# Mutating a minibinder against a DUF35 domain-containing protein

The target was a DUF35 domain-containing protein from Eubacteriales, possibly a single domain of the full protein.

Target sequence: MDKLYYCVDCRRVFREDICPYCGSTKIKELVVNAPVNILGTKLKGKIMKIGKDEVKVIHVNAETKEKYIKSYSIEKLKKVL

The binding site lay mostly on β-strands and was approached by a helical minibinder of 74 residues.

Starting design: GMSLQDIKIEIFEIAQADELSGNDRDRIRYLIRQAVRQGDGRELLEFWEDVIKHASENRKKNYQFIIDTARELQ

At this site the target offered hydrophobic side chains (M48, I58, Y68 and I69) among charged ones (K49, K56, K65, E66 and K67). From the binder's first helix, I9 and F12 covered the hydrophobic residues, Q5 and Q16 made hydrogen bonds to the target backbone, and D6 and E13 formed salt bridges with target K49 and K56. From the third helix, D50 paired with target K67 and H54 rested against target K65.

All structures and binding outcomes here were calculated, and only experiments could confirm them. Each step made one or two mutations in the baseline, the best design up to that point. Mutations always refer to the binder.

## Step 1: Q5N

Q5, in the first helix, formed a hydrogen bond to the backbone of target M48. With asparagine there, predicted binding was stronger, and Q5N entered the baseline.

N5 kept the hydrogen bond and also lay against M48, suggesting that an amide shorter by one methylene allowed a closer fit. Elsewhere, binder K8 gained contact with target M48 and binder F47 with target I58, while binder E13 and Q16 lost their contacts in the target's Y68–I69 stretch.

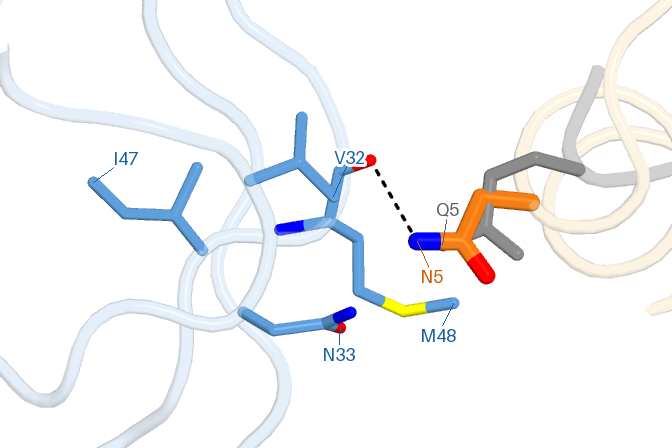
Q5N is shown with the old side chain in gray, the new one in orange, and target V32, N33, I47 and M48 in blue. In every panel, a dashed line is a polar contact in that particular model; a bond that most other predictions lack is treated as absent in the text.

## Step 2: E13L/D50E

E13 and D50 formed salt bridges with target K56 and K67, respectively. The double mutant scored below the baseline and was dropped.

L13 found no lasting contact and E50 only grazed K67, although binder V51 now touched that lysine. Losing both bridges probably explained the result, but the cost could not be divided between them. Even a mutation that preserves charge can spoil the geometry of an ion pair.

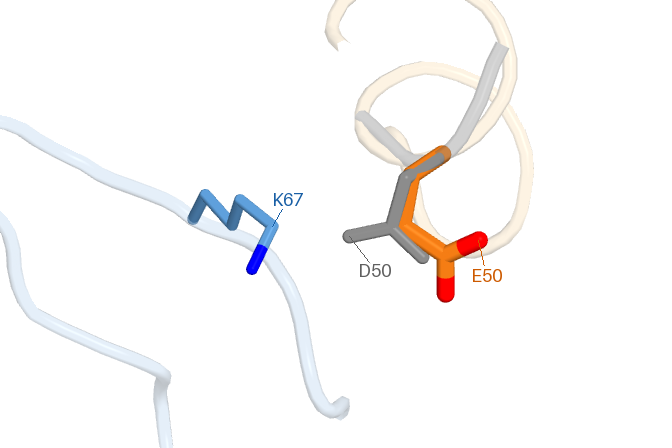
D50E is shown beside target K67.

## Step 3: A55I

A55, in the loop after the third helix, only brushed target E66. Isoleucine was computed to be strongly unfavorable, so alanine stayed.

The binder could no longer be placed reliably on the target, leaving no contacts to interpret. A bulky, β-branched side chain may have crowded the interface or strained the loop.

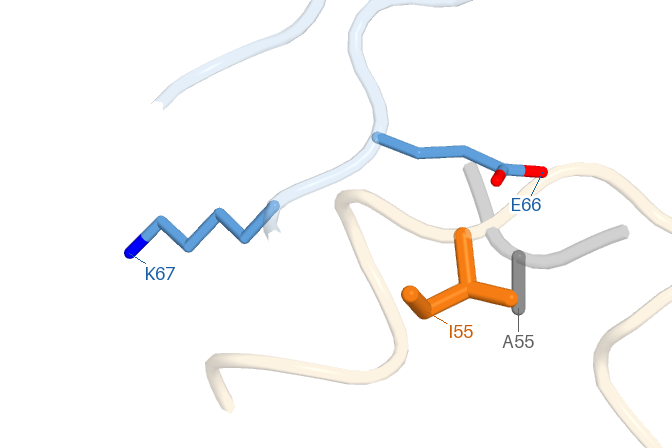
A55I is shown near target E66 and K67.

## Step 4: F12M

The ring of F12, in the first helix, lay against target Y68 and I69. The modelled interaction got weaker with methionine, and the mutation was discarded.

M12 touched the same two residues, and new contacts elsewhere, including a salt bridge from binder R59 to target E66, did not compensate. A flat, rigid ring probably fitted this surface better than a flexible chain.

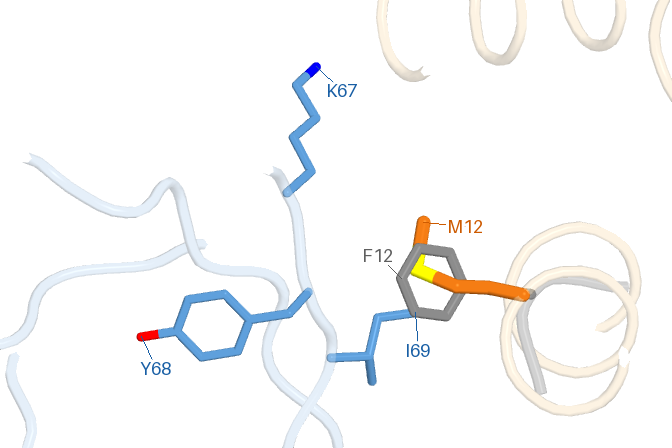
F12M is shown with target K67, Y68 and I69.

## Step 5: F47V

F47, in the third helix, contacted target I58. Valine left predicted binding about the same and was not adopted.

V47 made no persistent target contact, and binder N5 and K8 no longer lay against target M48. Meanwhile, binder F12, E13 and Q16 settled against target I58, K56 and Y68, respectively. These gains and losses may have cancelled.

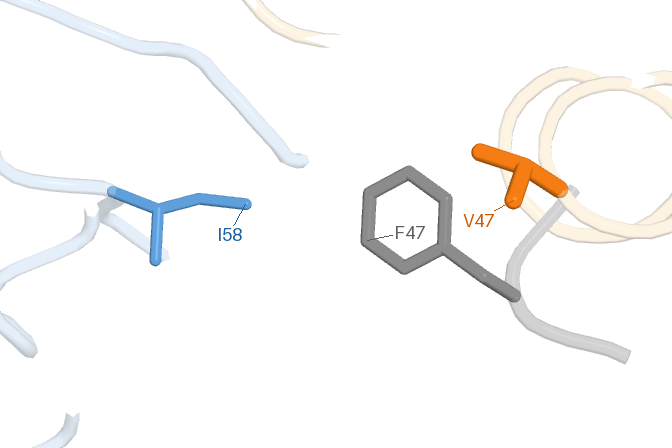
F47V is shown next to target I58.

## Step 6: H54Q

H54, at the end of the third helix, leaned on target K65. Glutamine was predicted to weaken binding, so the baseline stood.

Q54 still touched K65, and binder V51 gained contact with target K67, so the contacts did not explain the decline. One possibility was the cost of ordering a more flexible side chain.

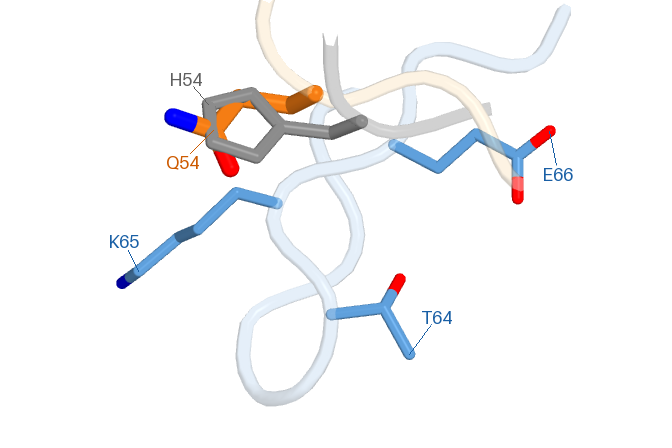
H54Q is shown alongside target T64, K65 and E66.

## Step 7: F47W/A55S

F47 sat against target I58, while A55 made glancing contact with target E66. The pair scored level with the baseline and was not carried forward.

W47 reached target M48 as well as I58, and S55 stayed at the fringe of E66. Unless opposing effects cancelled, position 47 had room for a larger ring and position 55 accepted a small polar group.

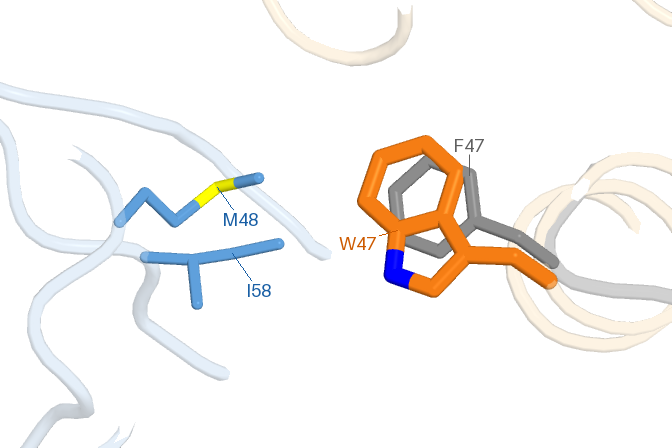
F47W is shown with target M48 and I58.

## Step 8: K8L/H54N

K8, in the first helix, touched target M48, and H54 touched target K65. Together the mutations were computed to be favorable, and both joined Q5N in the baseline.

Each new residue kept its predecessor's partner, and binder F47 now reached M48 too. Leucine plausibly gave the methionine a more hydrophobic neighbor, while the compact asparagine may have suited K65 better than glutamine had. Neither mutation was tested alone, so the credit remained unassigned.

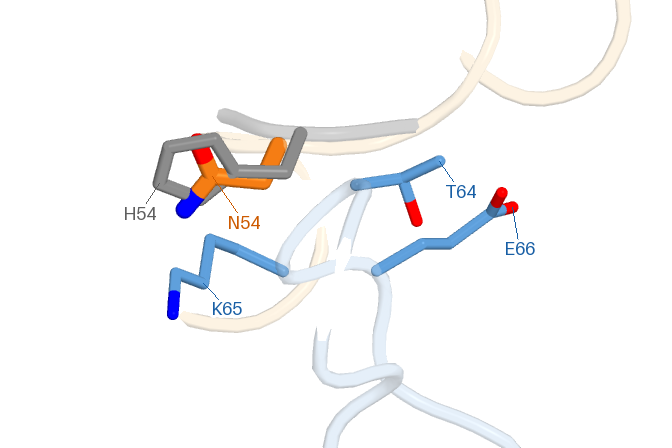
H54N is shown alongside target T64, K65 and E66.

## Step 9: F12M/S56E

F12 covered target Y68 and I69, and the loop residue S56 lightly touched target E66. Predicted binding was weaker, and neither mutation was kept.

M12 retained both partners. E56 lay against E66 and hydrogen-bonded to it through its own backbone, while binder R59 formed a salt bridge with E66. However, two negative side chains now sat close together. Their repulsion may have contributed, though F12M had already been unfavorable by itself.

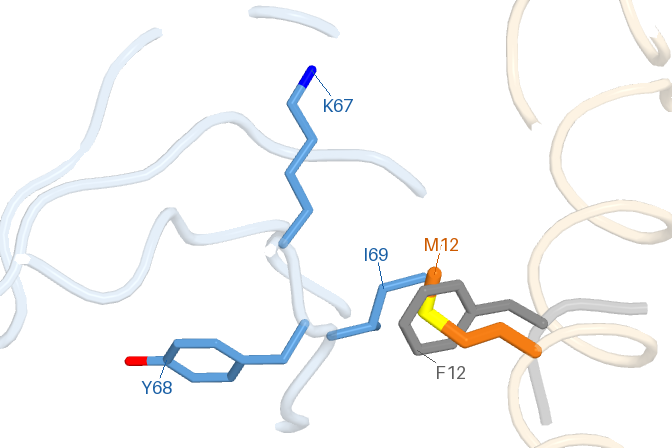
F12M is shown facing target K67, Y68 and I69.

## Step 10: A17P

A17, in the loop after the first helix, had no stable contact with the target. The modelled interaction was essentially unchanged with proline, and the baseline stayed as it was.

P17 also remained clear of the target, and the loop apparently tolerated its restricted backbone. Elsewhere, target E66 gained a hydrogen bond from the backbone of binder S56 and a salt bridge with binder R59, without evident benefit.

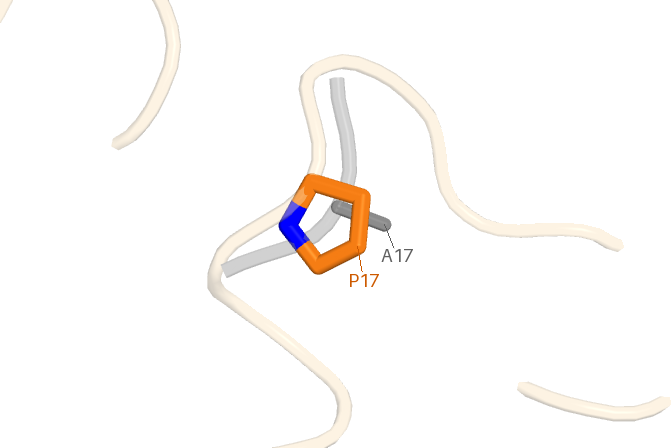
A17P is shown with no target residue close enough to draw.

## Step 11: R25K

R25, in the second helix, had no regular partner on the target. Lysine was computed to be neutral and was not retained.

K25 likewise made no lasting contact. Exchanging one positive residue for another outside the interface presumably changed little that the target could sense.

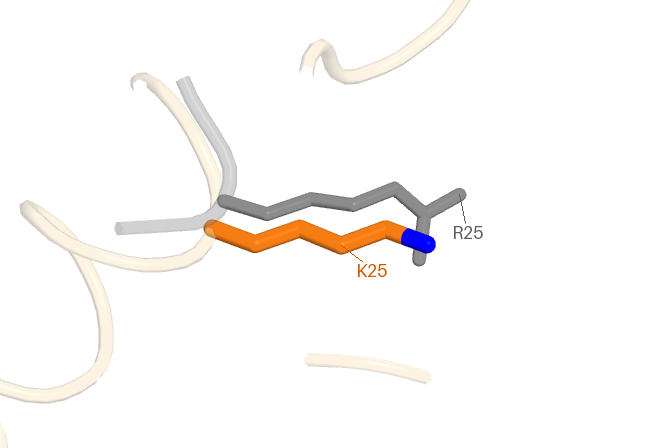
R25K is shown without target residues, as none lay near enough.

## Step 12: F12V/R59Y

F12 rested on target Y68 and I69, while R59, in the fourth helix, only skimmed target E66. This variant scored far below the baseline and was set aside.

No dependable binding arrangement emerged. Given the result with methionine, shrinking F12 to valine was a plausible cause, but the tyrosine at position 59 could also have been responsible.

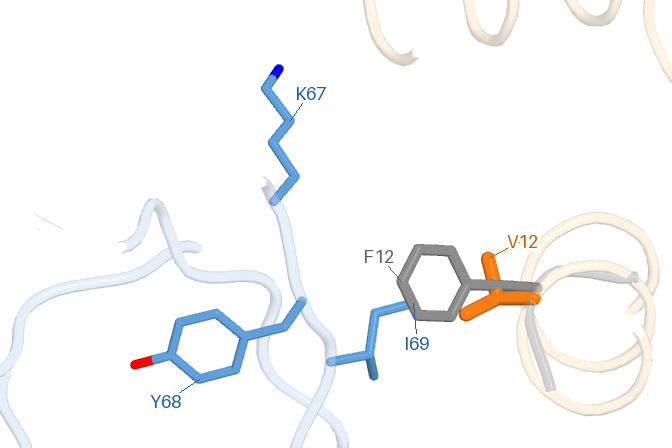
F12V is shown near target K67, Y68 and I69, with the variant laid onto the baseline's pose.

## Step 13: F47Y

F47 now spanned target M48 and I58. Tyrosine was predicted to weaken binding greatly, and phenylalanine stayed.

Y47 kept I58 but lost M48. Size alone seemed an unlikely explanation, because variants with valine or tryptophan had been tolerated on an earlier baseline. More likely, the added hydroxyl entered a nonpolar environment, where it would give up water without gaining a hydrogen-bond partner.

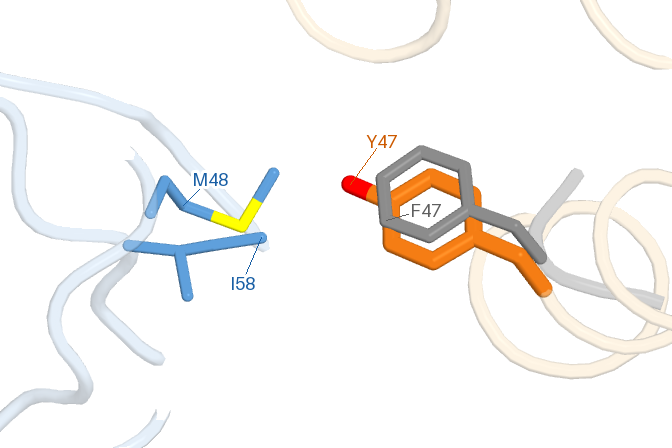
F47Y is shown beside target M48 and I58.

## Step 14: I9V/A17P

I9, in the first helix, contacted target M48, K49 and K56, whereas A17 had no consistent partner. The modelled interaction got stronger, and both mutations entered the baseline.

V9 kept M48 and K56 but released K49, which also lost its salt bridge with binder D6. Binder N5 gained a hydrogen bond to target N33. P17 stayed off the target, and binder S56 and R59 engaged target E66 as they had with A17P alone. Since proline by itself had been neutral, the gain probably required I9V, whose smaller side chain may have let the helix settle differently.

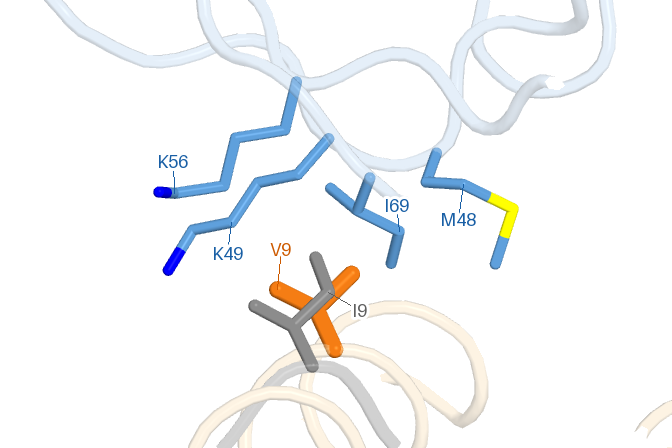
I9V is shown among target M48, K49, K56 and I69.

## Step 15: A55Y/R59S

A55 grazed target E66, and R59 now formed a salt bridge with it. Predicted binding was much weaker for the double mutant, which was dropped.

Its placement on the target was uncertain. Tyrosine may have overfilled position 55, and serine could not supply the arginine's charge, but the two effects were not separable.

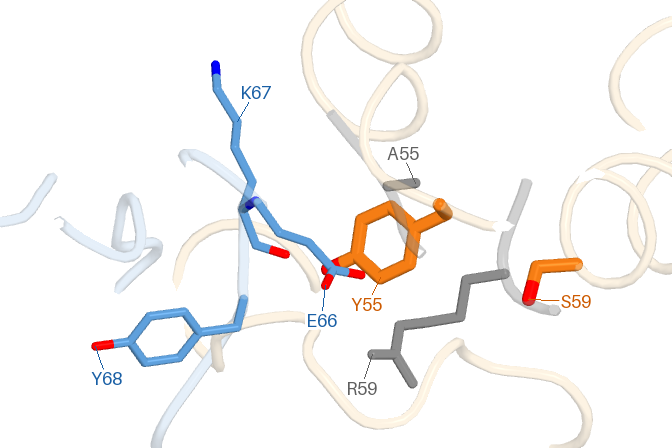
R59S and A55Y are shown near target E66, K67 and Y68, with the variant laid onto the baseline's pose.

## Step 16: A55K

A55 made only marginal contact with the negatively charged target E66. The lysine variant scored far below the baseline and was not kept.

Despite the complementary charge, no trustworthy complex was predicted. Variants carrying isoleucine, tyrosine and lysine here had all fared badly, while the one with serine had not, which pointed to a size limit.

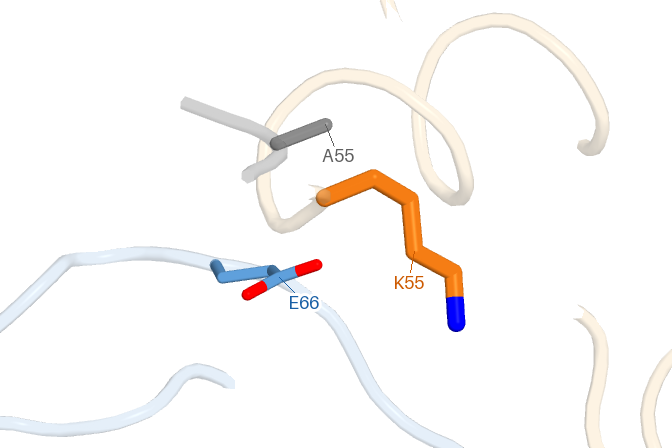
A55K is shown beside target E66, with the variant superimposed on the baseline's pose.

## Step 17: L8F

L8 lay against target M48. Phenylalanine was computed to be unfavorable, so leucine remained.

F8 still touched M48, and the contacts offered no clear explanation. The broad, rigid ring may have matched the space beside the methionine less well than leucine did.

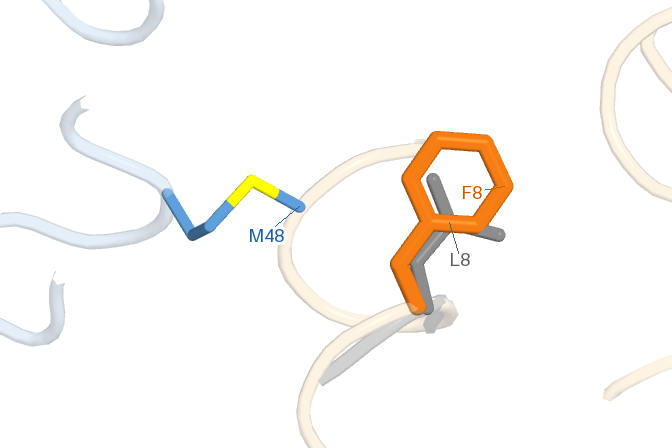
L8F is shown next to target M48.

## Step 18: L8W/V51Q

L8 contacted target M48, and V51, in the third helix, just reached target K67. The modelled interaction got much weaker, and both mutations were discarded.

W8 stayed on M48, while Q51 lay along K67 and hydrogen-bonded to its backbone. Binder F12 also gained K67, but binder F47 lost M48 and binder S56 lost its hydrogen bond to target E66. Either larger side chain could have disturbed the fit, and the L8F result made tryptophan a reasonable suspect.

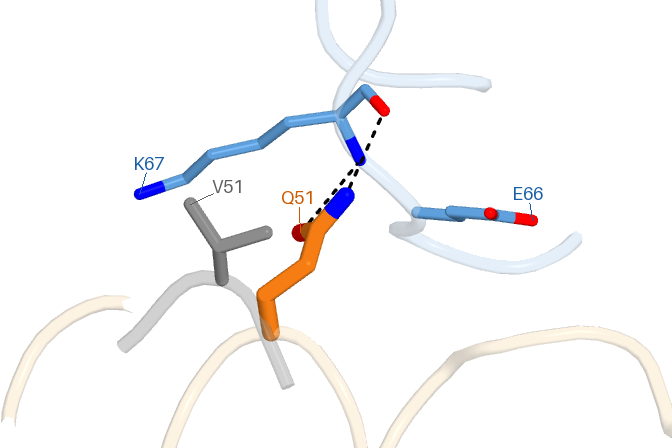
V51Q is shown with target E66 and K67.

## The final design: Q5N/K8L/I9V/A17P/H54N

The best design was the baseline established in step 14. Its predicted binding was far stronger than that of the starting design, and its interface was modelled with confidence.

Final sequence: GMSLNDILVEIFEIAQPDELSGNDRDRIRYLIRQAVRQGDGRELLEFWEDVIKNASENRKKNYQFIIDTARELQ

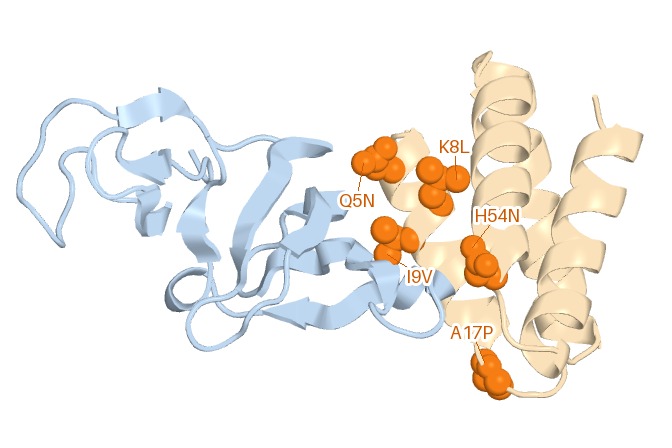
The whole final complex is shown with the target in pale blue, the binder in pale orange, and side chains that differ from the start as orange spheres.

## What this target wants from a binder

The predictions favored a closely fitted hydrophobic center. Binder L8, V9 and F47 surrounded target M48, with F47 also reaching target I58, and binder F12 covered target Y68 and I69. Modest aliphatic side chains suited positions 8 and 9, and phenylalanine was the best residue tried at 12. Position 47 tolerated changes in size but not tyrosine's hydroxyl.

Around that center, the favored design used short amides, with binder N5 bonding to target N33 and the M48 backbone, and binder N54 resting on target K65. It kept the acidic E13 and D50 opposite target K56 and K67. Binder S56 and R59 engaged target E66, although gaining those contacts had not been enough to strengthen predicted binding.

The predictions argued against residues larger than alanine or serine at position 55, aromatic rings at 8, and losing the salt bridges at 13 and 50 together. A negative charge beside target E66 was also suspect. Several unfavorable variants gained contacts, so the fit of each side chain appeared to matter more than how many residues it touched.